# A minibinder against HPr, side chain by side chain

The starting design was a helical minibinder of 65 residues, set against the phosphocarrier protein HPr from Actinomycetota. All structures and binding effects described here were computed, and none was measured.

The target sequence: MASTTVTVGSTVGLHARPATVIAEAAAAYDDEILISLVDGDEDDEPADATSSLMIMALGAEHGDSVTVSSDDADAVAAIAALVEKNLDEE

The starting binder: MSRRRRRFLQILQNLPEVIESLQSQGYDDDEVLRRIRDFLERFASPEFTEYILDIVREYLRRQNQ

Co-folded model of the target and the binder:
């Protein structure tokens, strides 16, 4: 199990556009990839990174910390890098 | 307002984008509705959930015209 904690780079947070970009990238990997808020509520579920709706439901805002985890370390690195980017440009 | 409430309001304010995001992942209309229903049931009454689902159904119907 690999994991890393990164800061959400999108200035509007993980809204539909950034969430879709992340979900499409995550679909290329066979292993489950989870994204969770570091300071989330007890009843918050980790988001399946292939589900843009679950990513949006995290409520992660610009500057929030999230943990990306998977058995595939390459997937963790790739998805964490996307979370850190400001995906709102263009 | 709480993080949970903010998440709920953000989804509702962006329904067209949410629907289109699910469609881009390959989900058909039934699957889009099922996933949105599952989300709404966490936060809203059954009555409000059905109200929003009717709006989603109309949006999907208009896309097909």
């Amino acid at each position: 199990m690999a994991s890393t904690t990164v800061t959400v780079g999108s200035t509007v947070g993980l809204h539909a556009r950034p969430a879709t970009v992340i979900a499409e990238a995550a679909a290329a990997y066979d292993d489950e990839i989870l994204i969770s808020l570091v300071d989330g509520d007890e009843d918050d579920e980790p988001a399946d990174a292939t589900s843009s709706l679950m990513i949006m439901a995290l409520g992660a805002e610009h500057g929030d910390s999230v943990t990306v985890s998977s058995d595939d370390a390459d997937a963790v690195a790739a998805i964490a890098a996307l979370v850190e980017k400001n995906l709102d440009e263009e | 307002m709480s993080r949970r409430r903010r998440r709920f309001l953000q989804i509702l304010q962006n329904l067209p984008e949410v629907i289109e995001s699910l469609q881009s992942q390959g989900y058909d209309d039934d699957e889009v509705l099922r996933r949105i229903r599952d989300f709404l049931e966490r936060f809203a009454s059954p009555e409000f959930t059905e109200y929003i689902l009717d709006i989603v159904r109309e949006y999907l119907r208009r896309q097909n015209q």

On the binder's first helix, Arg3, Arg4 and Arg7 formed salt bridges with target Asp64, Asp43 and Asp44, respectively. Binder Ile11, Val18 and Phe39 covered a hydrophobic patch made of target Leu53, Met56 and Ala57. From the second helix, Ser21 and Gln25 hydrogen-bonded to target Ser52, and from the third, Arg42 paired with target Glu45.

## The acidic rim and the helices facing it

We began with R4Q and R42H, which together improved predicted binding. Both salt bridges disappeared. Instead, binder Gln4 lay against target Asp44 and Ala57 and hydrogen-bonded to the backbone of target Glu45, while binder His42 rested on target Met54. Close packing may have been worth more than exposed charge pairs, although neither substitution was tested alone. Both were carried forward.

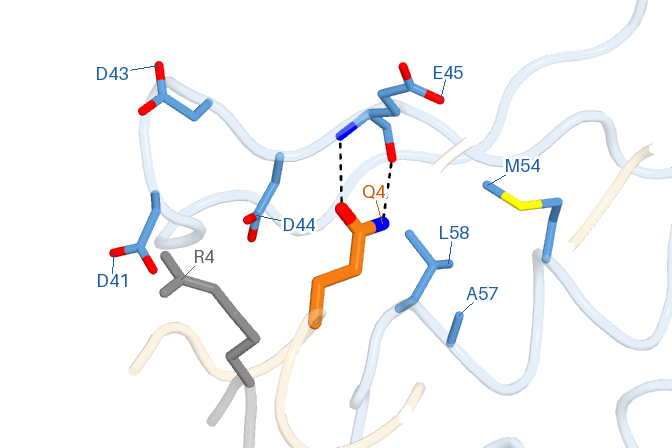
R4Q near target Asp43, Asp44, Glu45 and Ala57, with the old side chain gray, the new one orange and target residues blue. Here and below, any dashes link polar atoms that lie close in one sampled model; only those that persist from model to model count as bonds in the text.

With L33V, predicted binding was essentially unchanged. Neither side chain at this third-helix position made a lasting contact with HPr, which probably explains the tolerance, though binder Phe43 lost its contact with target Ala57. Leucine stayed.

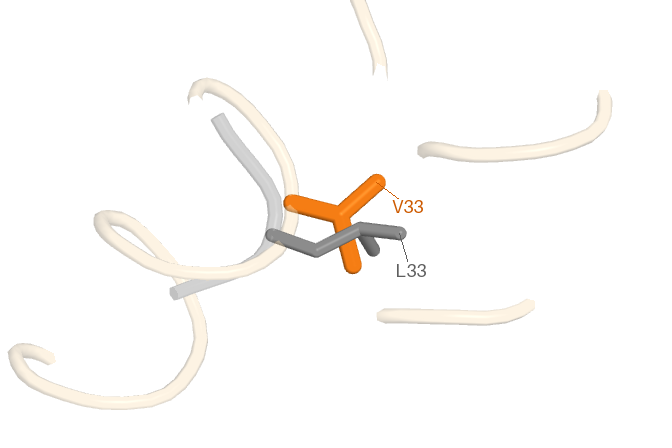
L33V, with no target residue near enough to be drawn.

The pair R3E and L22D made a far poorer predicted binder, with no reliable placement on HPr. Binder Arg3 had lain against target Leu37 and Gly59, bonded to that glycine's backbone and paired with target Asp64. A glutamate would face a like charge there, while an aspartate at binder position 22 would sit near the hydrophobic target Leu53. Either could have been responsible.

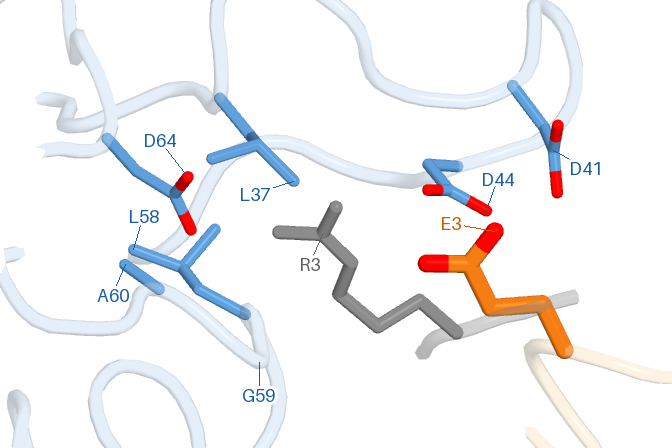
R3E, overlaid on the earlier pose, with target Leu37, Gly59 and Asp64.

## The hydrophobic patch and its borders

Combining R7G, L22F, R35H and F43R weakened the modelled interaction. Binder Arg7 had hydrogen-bonded to the backbone of target Met56 and covered target Ala57 and Gly59, all of which glycine hardly reached. Binder His35 lost the arginine's bond to the backbone of target Thr50, and binder Arg43 gave up the phenylalanine's packing on target Met54 and Ala57. New contacts, including binder Phe22 against target Leu53, evidently did not compensate.

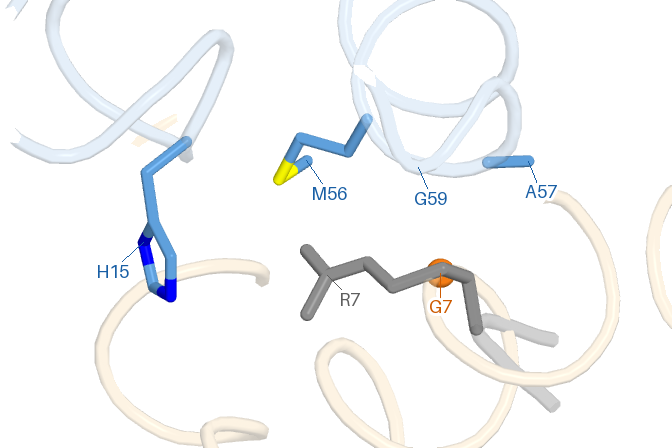
R7G beside target His15, Met56, Ala57 and Gly59.

R35H on its own reduced predicted binding. The shorter histidine only grazed target Leu53 and made no hydrogen bond to the backbone of target Thr50. That suggests arginine's reach mattered here, and that its loss contributed to the previous result.

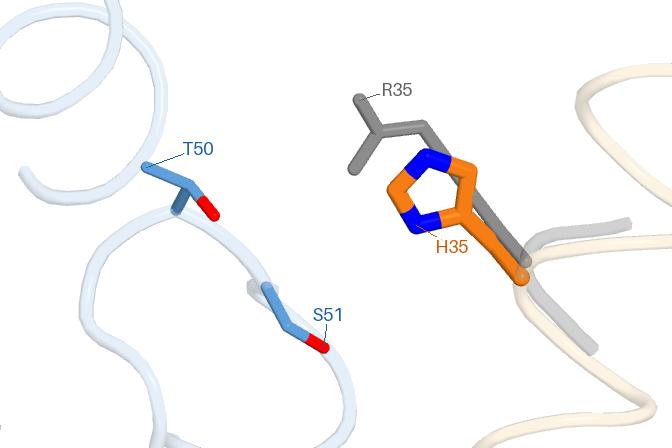
R35H near target Thr50 and Ser51.

Next came I11K with F39M, and the modelled interaction became much weaker, leaving no dependable bound arrangement. Binder Ile11 had covered target Met56 and Ala57, and binder Phe39 had covered target Leu53 and Met54. Burying a lysine's charge is costly, and methionine lacks the broad face of a ring, so both substitutions were plausible causes.

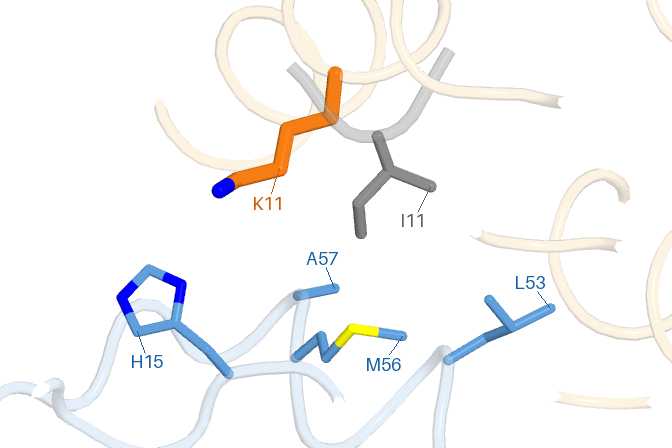
I11K, overlaid on the earlier pose, with target His15, Leu53, Met56 and Ala57.

The single substitution R7Y was expected to reduce affinity. Tyrosine kept the packing on target Ala57 and Gly59, leaned on target His15 and hydrogen-bonded to target Glu61. However, it lost the bond to the backbone of target Met56. That bond, or a positive charge near an acidic surface, seems to have outweighed the added contacts.

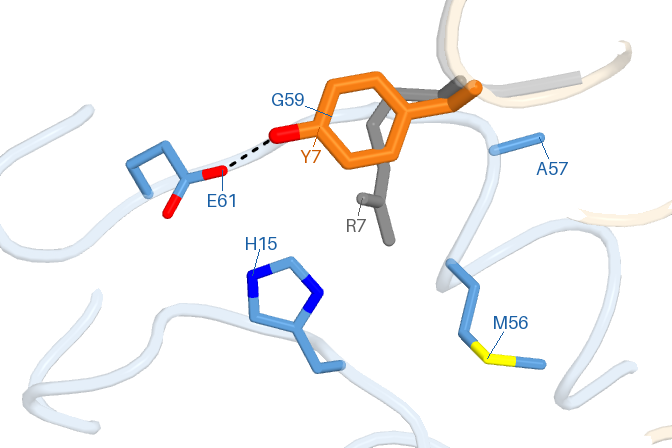
R7Y among target His15, Met56, Ala57, Gly59 and Glu61.

On the second helix, V18W sharply reduced predicted binding. Valine had fitted against target Leu53, whereas the tryptophan variant could not be placed with confidence. The large indole probably needed more room than this site offered.

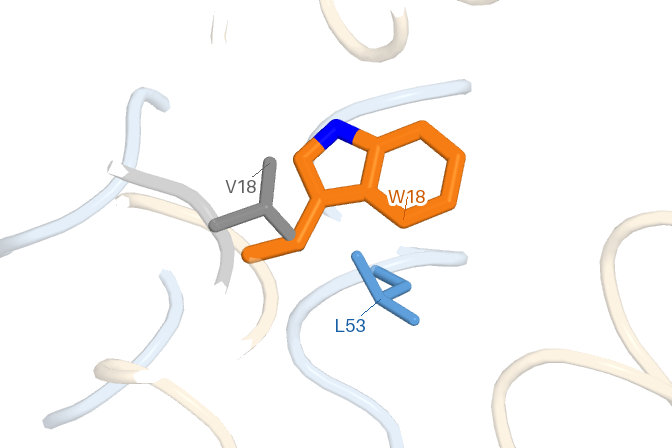
V18W next to target Leu53.

A variant carrying R3P, Q4V, F39I and F43M was a much poorer predicted binder, and its position on HPr was uncertain. It removed the side chains that bonded to target Asp64 and the backbone of target Glu45, along with both aromatic rings over target Met54. The damage could not be assigned to any one substitution.

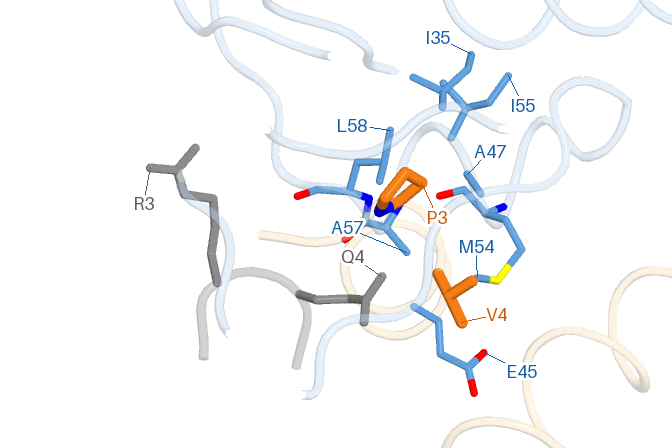
R3P and Q4V, overlaid on the earlier pose, with target Glu45, Met54, Ala57 and Leu58.

Together, R7Y and R35S were expected to hurt badly, and no convincing complex emerged. The two arginines had bonded to the target backbone at Met56 and Thr50. Replacing either had already been unfavorable, so the losses may have compounded, although serine was never tried alone.

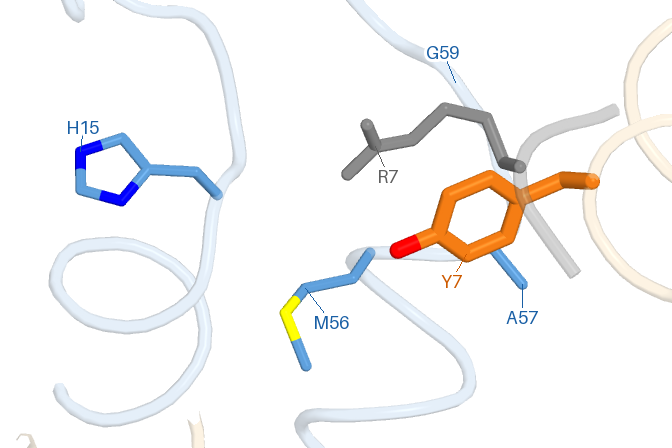
R7Y with target His15, Met56, Ala57 and Gly59.

## Where the second helix meets HPr

S21V greatly improved predicted binding. Serine had hydrogen-bonded to target Thr20, while valine only brushed target Ala16, Thr20 and Ser52. Nearby, binder Leu22 settled onto target Leu53 and binder Gln25 onto target Glu24. Farther off, the backbone of binder Arg3 gained a bond to target Asp41, and binder Phe43 slipped off target Ala57. Valine's own light contacts did not explain so large a gain, but it may have helped the helix seat better. This became the best design so far.

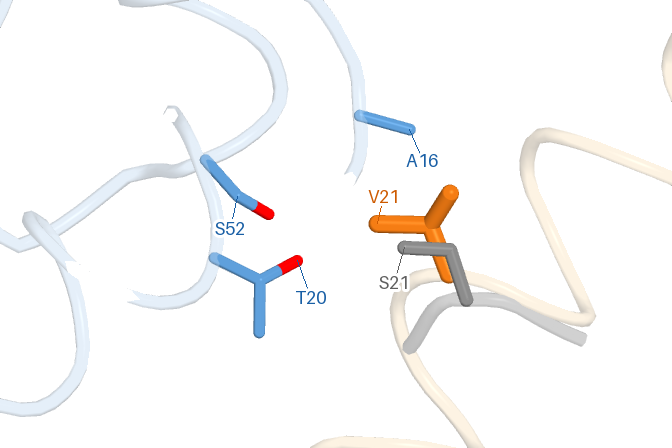
S21V beside target Ala16, Thr20 and Ser52.

On that background, I11V with V21T made the modelled interaction far weaker. Binder Val11, one carbon smaller than isoleucine, held target Met56 but lost target Ala57, as did binder Gln4. The new bond to target Asp41 also vanished. Binder Thr21 skimmed the same residues as valine, but with a hydroxyl in place of a methyl. Thinner packing, added polarity or both may have been to blame.

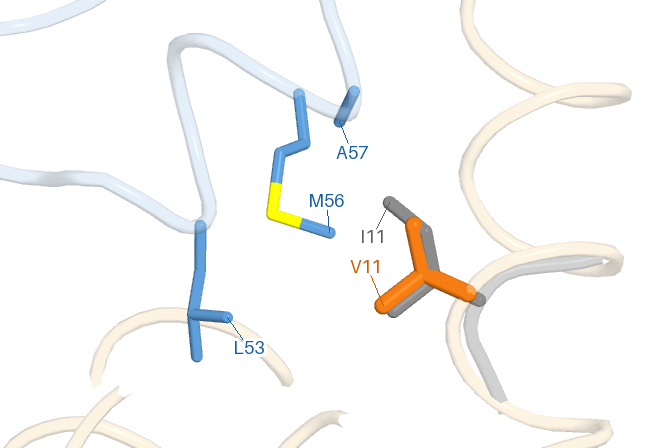
I11V facing target Leu53, Met56 and Ala57.

The combination of Q10E, V18A, R34Q and Y51R was expected to enhance affinity. Binder Ala18 made only glancing contact with target Leu53, where valine had packed, and the other three positions had no persistent target contact before or after. The contacts therefore did not explain the gain. All four substitutions were carried forward.

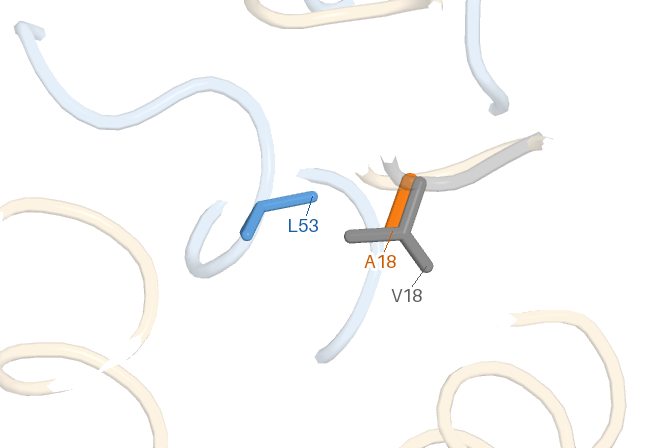
V18A next to target Leu53.

## Around target Met54 and Ala57

With R3K, Q4M, I11V and F39E, predicted binding fell steeply and the binder had no well-defined placement. Binder Phe39 had spanned target Leu53, Met54 and Ala57, a surface that offers a carboxylate little. In addition, methionine could not replace the hydrogen bond from binder Gln4, and the side chains at positions 3 and 11 were shortened, so the cause may have been shared.

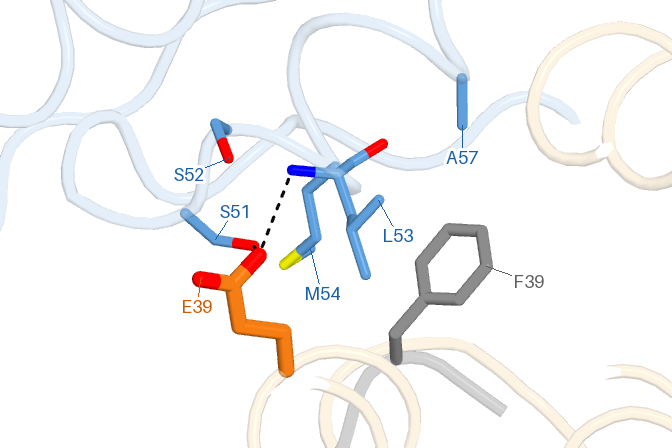
F39E near target Ser52, Leu53, Met54 and Ala57.

Another variant brought together S2W, Q4F, R7V and A18I, and was a far poorer predicted binder with no trustworthy complex. It removed the bonds from binder Gln4 and Arg7 to the target backbone, as well as one from that arginine to target His15. It also added bulk where binder Ser2 had met target Asp41 and binder Ala18 had approached target Leu53. Lost bonds and crowding were both possible explanations.

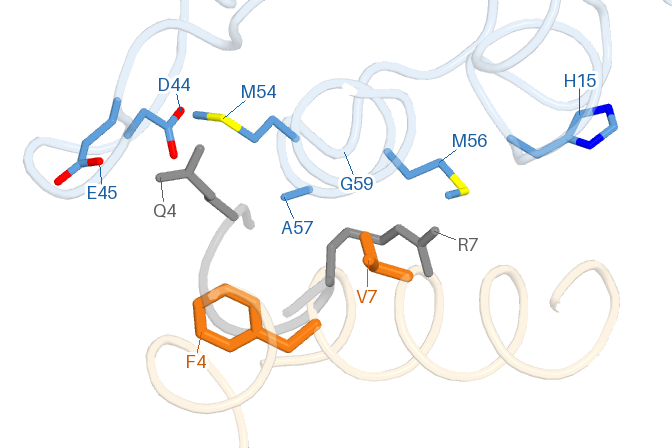
R7V and Q4F with target His15, Asp44, Glu45, Met56 and Ala57.

Q4Y, E17L, L22N and F43G jointly weakened the modelled interaction a great deal, leaving the binding mode unresolved. Binder Glu17 had scarcely reached target Ala16, but binder Leu22 and Phe43 had covered target Leu53 and Met54, respectively. A polar asparagine and a glycine would probably cover that patch poorly, and tyrosine was unlikely to reproduce glutamine's bond to the backbone of target Glu45.

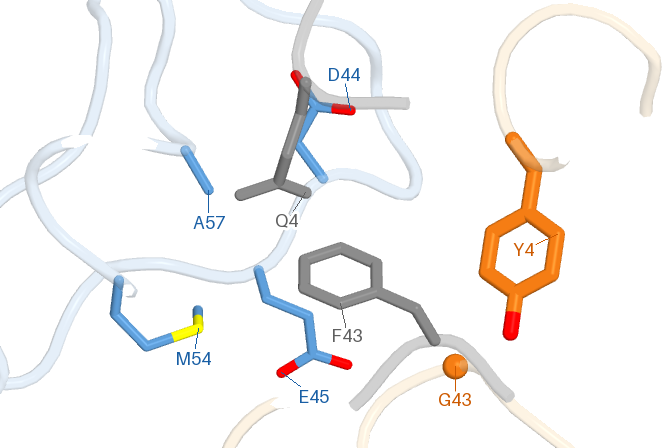
Q4Y and F43G, overlaid on the earlier pose, with target Asp44, Glu45, Met54 and Ala57.

## The interface as a whole

The best design overall carried R4Q, Q10E, V18A, S21V, R34Q, R42H and Y51R. It was a far better predicted binder than the start, and its interface was modelled with confidence.

Its sequence: MSRQRRRFLEILQNLPEAIEVLQSQGYDDDEVLQRIRDFLEHFASPEFTERILDIVREYLRRQNQ

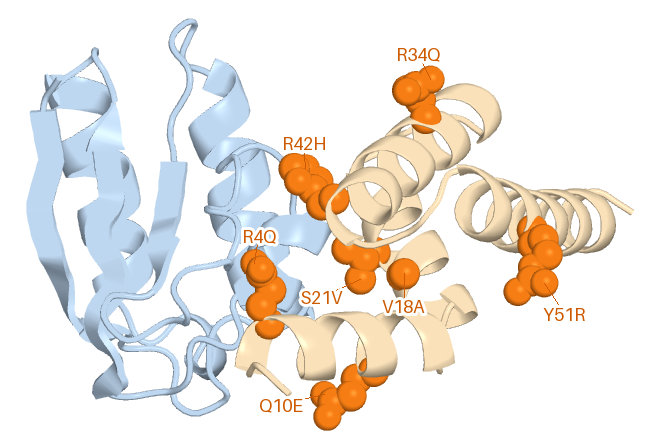
The whole final complex, with the target pale blue, the binder pale orange and the side chains that differ from the start as orange spheres.

So what does HPr want from a binder? Around the rim, the predictions favored long polar side chains that reach the target backbone: binder Arg3, Gln4, Arg7 and Arg35, with Arg3 also pairing with target Asp64. Single substitutions supported the arginines at 7 and 35, while the evidence for positions 3 and 4 came from combinations.

Over target Leu53, Met54, Met56 and Ala57, they favored hydrophobic cover from binder Ile11, Leu22, Phe39 and Phe43, with His42 alongside, though these positions were only changed in groups. On the second helix, they favored valine at 21 and a small side chain at 18, with Gln25 still bonded to target Ser52. They argued against adding bulk at 18, trading away the backbone hydrogen bonds, and putting charged or shortened side chains in place of that hydrophobic cover.